The binder covers a patch of strand, helix and loop on nucleoid-associated protein BWX80_02091 from Candidatus Hydrogenedentes, where nonpolar side chains lie beside a cluster of acidic ones. It is a nanobody, numbered sequentially rather than by an antibody scheme. All structures and outcomes here come from computation, not from an assay.

Target: MLKGLGDIGKMGGIIKQALEMKSRIEELKQKLADEIVEFSVAEEVTVTVNGNLDVLSVKIKEELLRNEDVDTVEAILCAAVNGAVGKARDMVKAKMTELTGNVDIPGLM

Starting binder: QLQLVESGGGLVQAGGSMRLSCAASRNAGFTWQGWHRQAPGKQRELVAKIINGRPKYADSVKGRFTISRDNTKNTVYLQMNSLKVEDTAVYYCAAIESSSYQLYWGQGTQVTVSS

Structure prediction before any mutation:
């Protein structure tokens, strides 16, 4: 409830700050695709993921495929993908915390 | 860091039995646990594993070896029965930790089967 001209001016300043924050968040979201992390399991499988959580590459050493059955290869792959996705989430969380000053904004990740 | 420590190796006569243990240095969850072995002059080979709660075995040890886990002790066991001279190797345990998704190896324990 506004209580005169001073309250209207304070509300306008709050709205301006909210719009600027929204703009900065949108700019960060557009840049997240270019932020890439890498995770490896035992140097056998390496996965890269960007800030949108897109898996960009999966590299598997040929000797892993020769020396292990498919169930073991799949377990290592799952670990590598989950590790890379987790690392990407942590990177995005750190960037959002830096931008918003510890405000948790639902729906950003 | 998580460490895996094998124990229980040693000298045993052919036809005998031996149990190997692999203890984790702290409480940890694992998505994959297994035993490998390497005989002199040979490549490392998988012996047994637990994946998705199911044990699986190399053909060379089926019916003779049993892998099991005691979660209260953070320990994986390999029970080896009807041992043969060709089972002589350094046995390594390995595991993928569910919290870090990293693969860890133990330092190995020697098993020697004499005729």

## Position 49

Q: Imagine a variant that differs from the starting binder, the first incumbent, only by K49I. How does its affinity compare?

A: Predicted affinity is lower, so the swap is dropped. Lys49, in the binder's CDR2 loop, only grazes target Asp71, yet with isoleucine the binder cannot be placed reliably. A positive charge may help near this acidic surface.

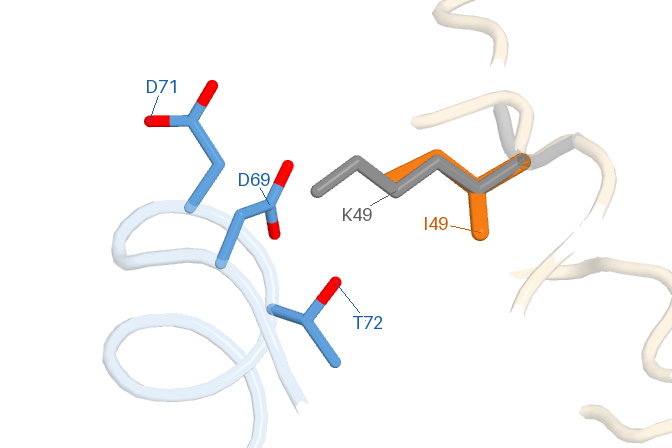
K49I overlaid on the earlier pose, with the old side chain gray, the new one orange, and target Asp69, Asp71 and Thr72 blue. Dashes in these pictures mark polar contacts in a single prediction; the text goes by what most predictions agree on, which may be fewer bonds.

## Position 32

Q: After W32V, how well does the nanobody bind?

A: Less well, by prediction. Binder Trp32, in CDR1, rests on target Ala75, while the valine variant has no dependable pose. Valine may be too short to reach the helix, and Trp32 stays.

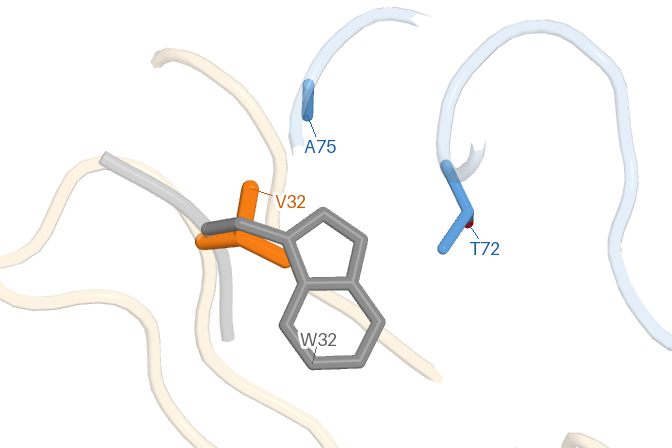
W32V beside target Thr72 and Ala75.

## Position 51

Q: If you try I51R, what do you anticipate for binding?

A: A predicted improvement, making this the incumbent. Binder Ile51, in CDR2, has no lasting contact. Arginine forms salt bridges with target Asp71 and Glu74, hydrogen-bonds to the Asp71 backbone and lies against Ala75. These gains apparently outweigh two losses: binder Arg44's salt bridge to target Glu68 and binder Ile96's contact with target Ala79.

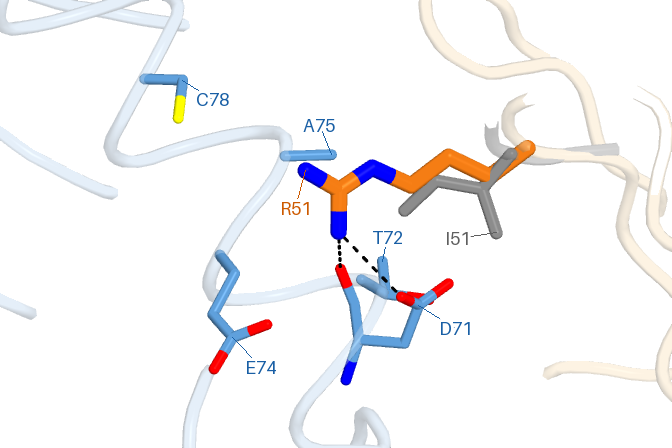
I51R beside target Asp71, Glu74 and Ala75.

## Positions 51 and 96

Q: Would a variant with R51Y and I96W outcompete the incumbent?

A: No, it is predicted to lose badly, with no clear placement on the target. Tyrosine cannot reproduce binder Arg51's salt bridges, and tryptophan may crowd target Ala75 and Ile76, where CDR3's Ile96 sits. Either swap could be responsible.

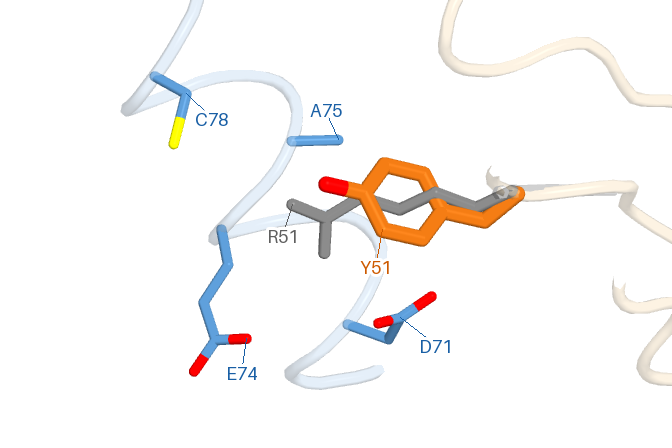
R51Y overlaid on the earlier pose, near target Asp71, Glu74 and Ala75.

## Positions 51 and 101

Q: Imagine the incumbent with R51K and Y101V. How does its affinity compare?

A: Computed affinity is far lower, and the pose is uncertain. Lysine keeps the charge but lacks arginine's broad hydrogen-bonding tip. Valine removes the ring that binder Tyr101, in CDR3, sets against target Phe39, Ala79, Asn82 and Gly83. The two effects cannot be separated.

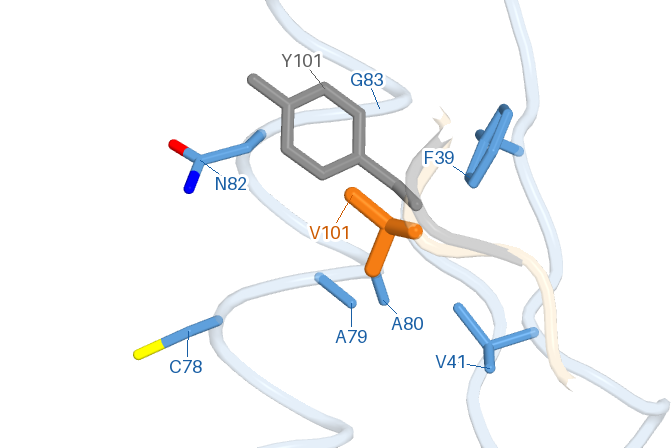
Y101V overlaid on the earlier pose, near target Phe39, Ala79, Asn82 and Gly83.

## Position 101

Q: After Y101H, how well does the nanobody bind?

A: Better, by prediction, and the swap is carried forward. Histidine meets the same target residues as tyrosine: Phe39, Ala79, Asn82 and Gly83. A smaller ring may fit more comfortably, but the contacts do not explain the gain.

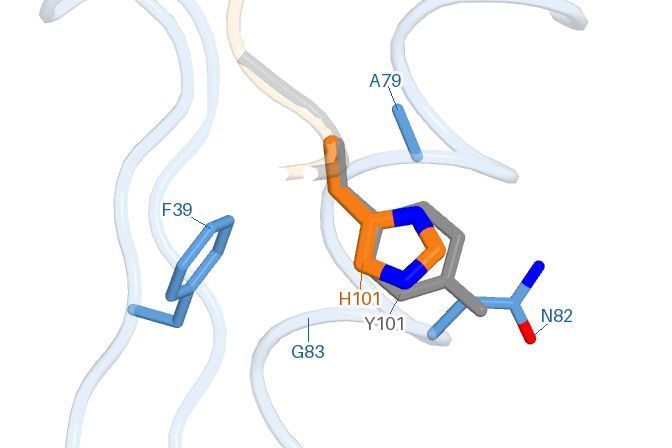
Y101H beside target Phe39, Ala79, Asn82 and Gly83.

## Positions 51 and 103

Q: If you try R51D with L103I, what do you anticipate?

A: Modelled binding improves, and both swaps join the incumbent. Binder Asp51 gives up arginine's salt bridges and holds no steady contact. In CDR3, Ile103 nestles against target Val41 and Ile76, whereas leucine meets Ala42.

Elsewhere, binder His36 moves its hydrogen bond from target Glu68 to Thr72, and binder Gln43 gains bonds to the target backbone at Arg66 and Glu68. Binder Trp32 leaves target Thr72, and binder Lys49 loses a salt bridge to target Asp69. The new nonpolar packing and framework bonds may more than repay the losses, though neither swap can be credited alone.

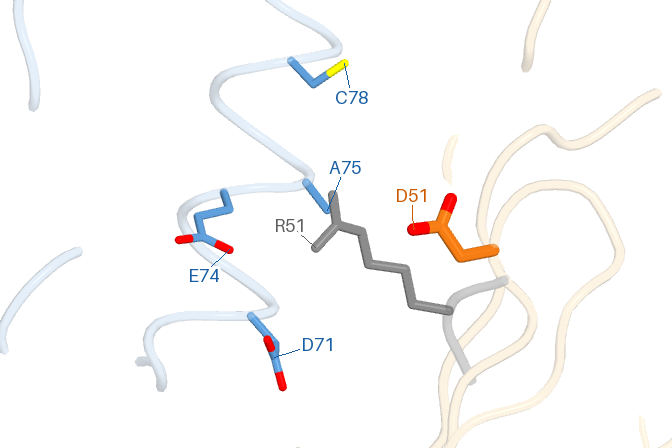
R51D near target Asp71, Glu74 and Ala75.

## Position 100

Q: Would the S100G variant outcompete the incumbent?

A: No, it is expected to lose by a wide margin. Binder Ser100 only brushes target Phe39, so contacts hardly explain why the variant finds no settled pose. Glycine may leave CDR3 too flexible.

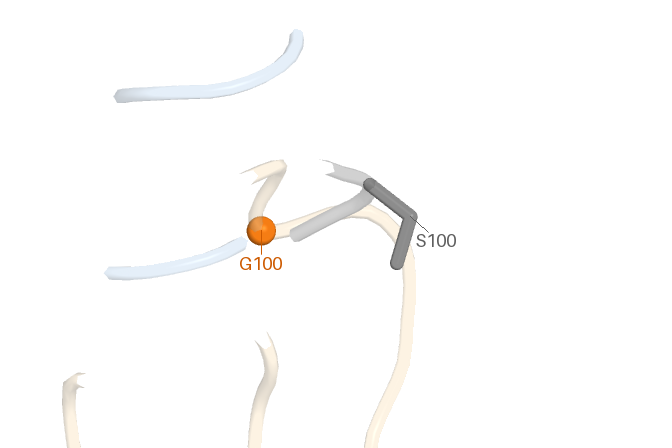
S100G overlaid on the earlier pose.

## Positions 101 and 102

Q: Imagine changing only H101S and Q102W. How does affinity compare?

A: It is predicted to be far lower, with no trustworthy pose. Serine removes the binder's ring from the patch around target Phe39. Tryptophan replaces binder Gln102, whose amide suits its hydrogen bonds to the target backbone at Ser40 and Ala42. Either loss could matter.

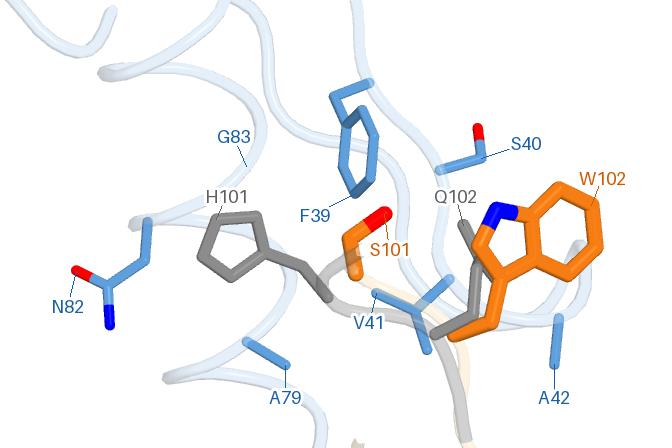
H101S and Q102W overlaid on the earlier pose, near target Phe39, Ser40, Ala42 and Ala79.

## Positions 54 and 98

Q: After R54E and S98A, how well does the nanobody bind?

A: About as well as before, by prediction, and the incumbent stays. Neither binder position keeps contact with the target before or after, which probably explains why even a charge reversal is tolerated.

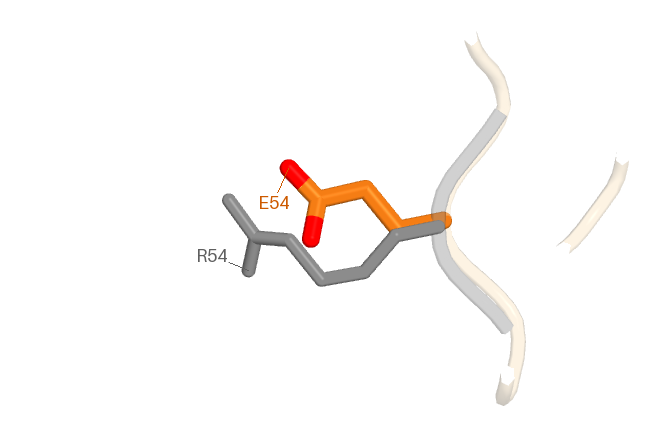
R54E, with no target residue near enough to draw.

## Positions 32 and 100

Q: If you try W32Y with S100M, what do you anticipate?

A: A steep decline in computed binding. Like their predecessors, binder Tyr32 rests on target Ala75 and binder Met100 skims target Phe39. Packing against target Glu68 passes from binder Trp105 to Arg44. These modest changes leave the size of the drop unexplained.

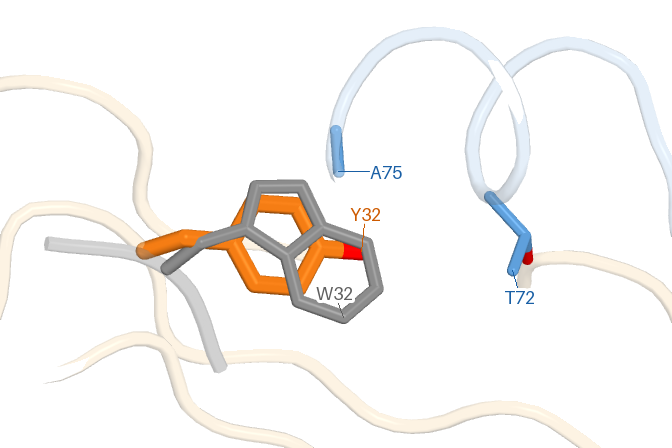
W32Y beside target Thr72 and Ala75.

## Positions 49 and 96

Q: Would a variant with K49R and I96L outcompete the incumbent?

A: No, it is predicted to fall far behind. Binder Arg49 only grazes target Asp71, as lysine does, and Ala75. Binder Leu96 keeps isoleucine's contact with target Ala79 but loses Ala75. Binder His101 slips off target Ala79, and target Glu68 trades binder Trp105 for Gln43 and Arg44. Leucine's different branching may unsettle CDR3, though arginine could contribute.

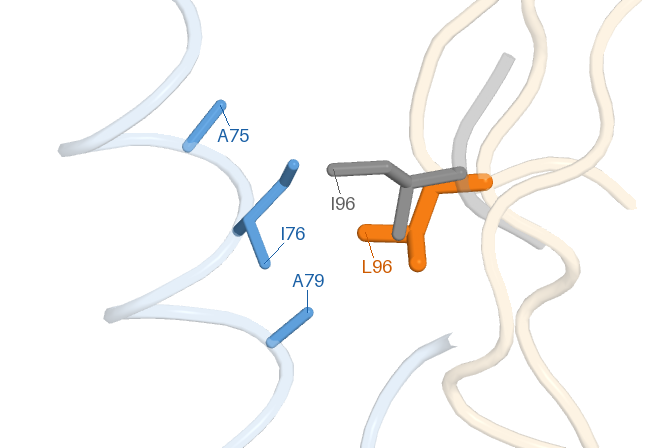
I96L beside target Ala75, Ile76 and Ala79.

## Position 100 again

Q: Imagine the incumbent with only S100L changed. How does its affinity compare?

A: Modelled affinity is far lower. Serine's slight touch on target Phe39 gives way to a binder that cannot be placed with confidence. Since glycine also fares badly, a small polar side chain may help shape this loop.

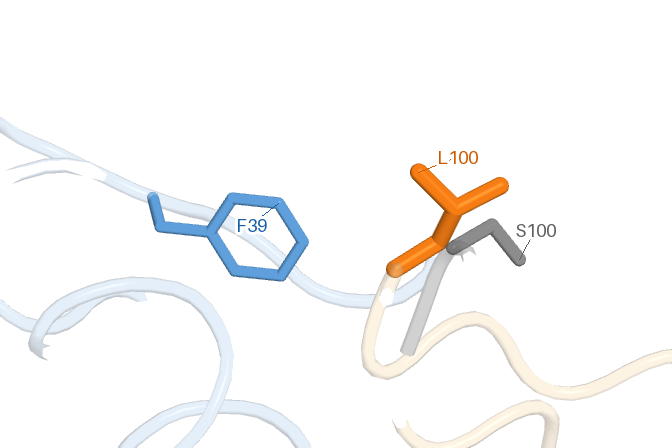
S100L overlaid on the earlier pose, near target Phe39.

## Positions 102 and 103

Q: After Q102N and I103L, how well does the nanobody bind?

A: Far less well, by prediction. Binder Asn102 loses glutamine's bonds to the target backbone at Ser40 and Ala42, merely brushing Phe39. Binder Leu103 keeps target Ile76 but loses Val41. Binder Gln43's bond to target Glu68 and binder Trp105's contact with target Thr72 also go. Asparagine may be too short, but its effect is not isolated.

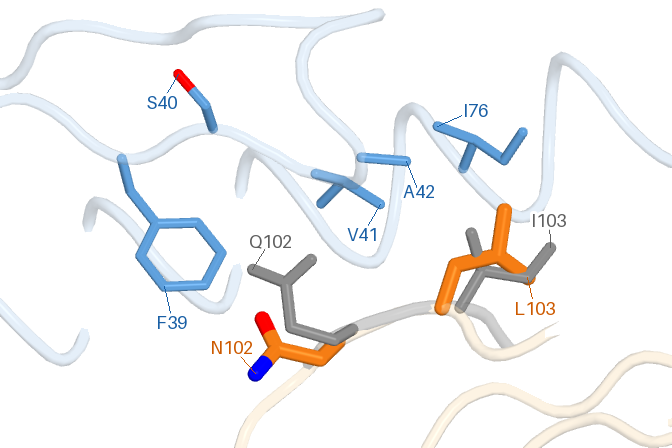
Q102N and I103L beside target Ser40, Val41, Ala42 and Ile76.

## Position 103

Q: If you try I103W, what do you anticipate?

A: A decline in predicted binding. Tryptophan leaves target Val41 and spreads across Ala42, Glu44, Leu64, Glu68 and Ile76. Binder Gln43 loses its bonds to the target backbone, binder His36 switches from target Thr72 to Glu68, and binder Trp32 picks up Thr72. The bulky ring seems to gain contact at the expense of the framework's fit.

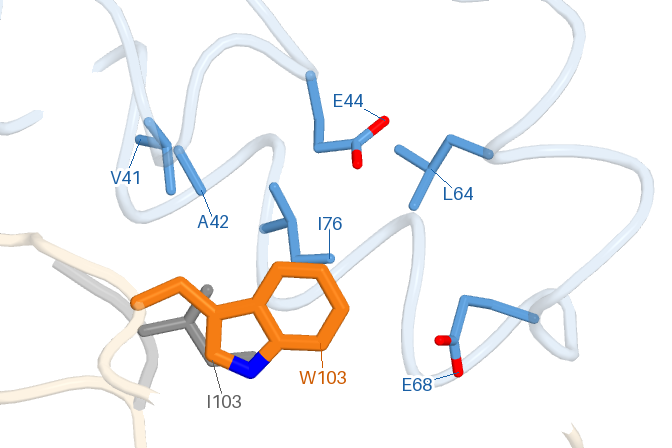
I103W beside target Val41, Ala42, Glu44, Leu64, Glu68 and Ile76.

## Positions 96 and 101

Q: Would a variant with I96T and H101W outcompete the incumbent?

A: No, it is expected to lose. Binder Thr96 holds target Ala79 but loses Ala75, while binder Trp101 keeps histidine's partners. Target Glu68 loses its bond to binder Gln43 and its packing with binder Trp105. Threonine's smaller nonpolar surface or tryptophan's bulk could be the cause.

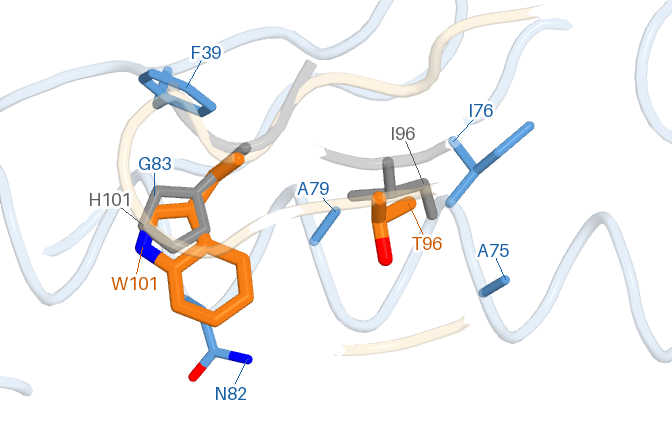
I96T and H101W beside target Phe39, Ala75, Ala79 and Asn82.

## What this target wants

The best design carries I51D, Y101H and L103I. It is predicted to bind far better than the start, with moderate confidence in the modelled interface.

Best design: QLQLVESGGGLVQAGGSMRLSCAASRNAGFTWQGWHRQAPGKQRELVAKIDNGRPKYADSVKGRFTISRDNTKNTVYLQMNSLKVEDTAVYYCAAIESSSHQIYWGQGTQVTVSS

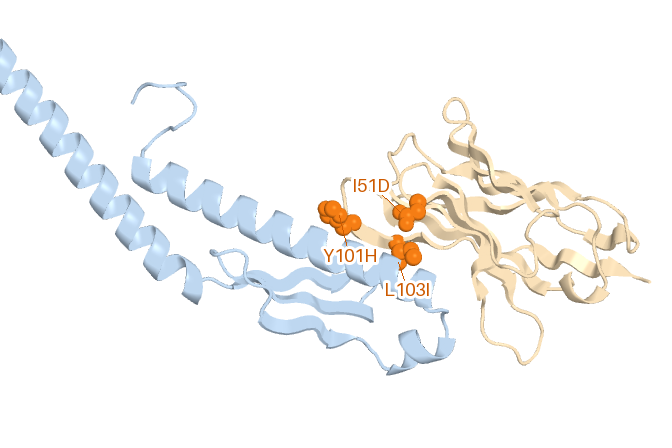
The final complex, with the target pale blue, the binder pale orange and side chains that differ from the start as orange spheres.

The predictions favor a closely fitted CDR3. Binder Ile96 supplies a branched nonpolar side chain for target Ala75 and Ala79, and His101 a compact ring for target Phe39, Ala79, Asn82 and Gly83. Binder Gln102 reaches the target backbone at Ser40 and Ala42, while binder Ile103 fits against target Val41 and Ile76. Around this loop, binder Trp32 covers target Ala75, and framework residues His36, Gln43, Arg44, Leu46 and Trp105 engage the target from Arg66 to Thr72.

They also favor keeping binder Ser100 and Lys49 despite their slight contacts. Arginine helps at binder position 51, but the best design manages without its salt bridges. Single swaps argue against valine at 32, isoleucine at 49, glycine or leucine at 100, and tryptophan at 103. Paired swaps suggest, less firmly, not replacing Ile96 or Gln102 or removing the ring at 101.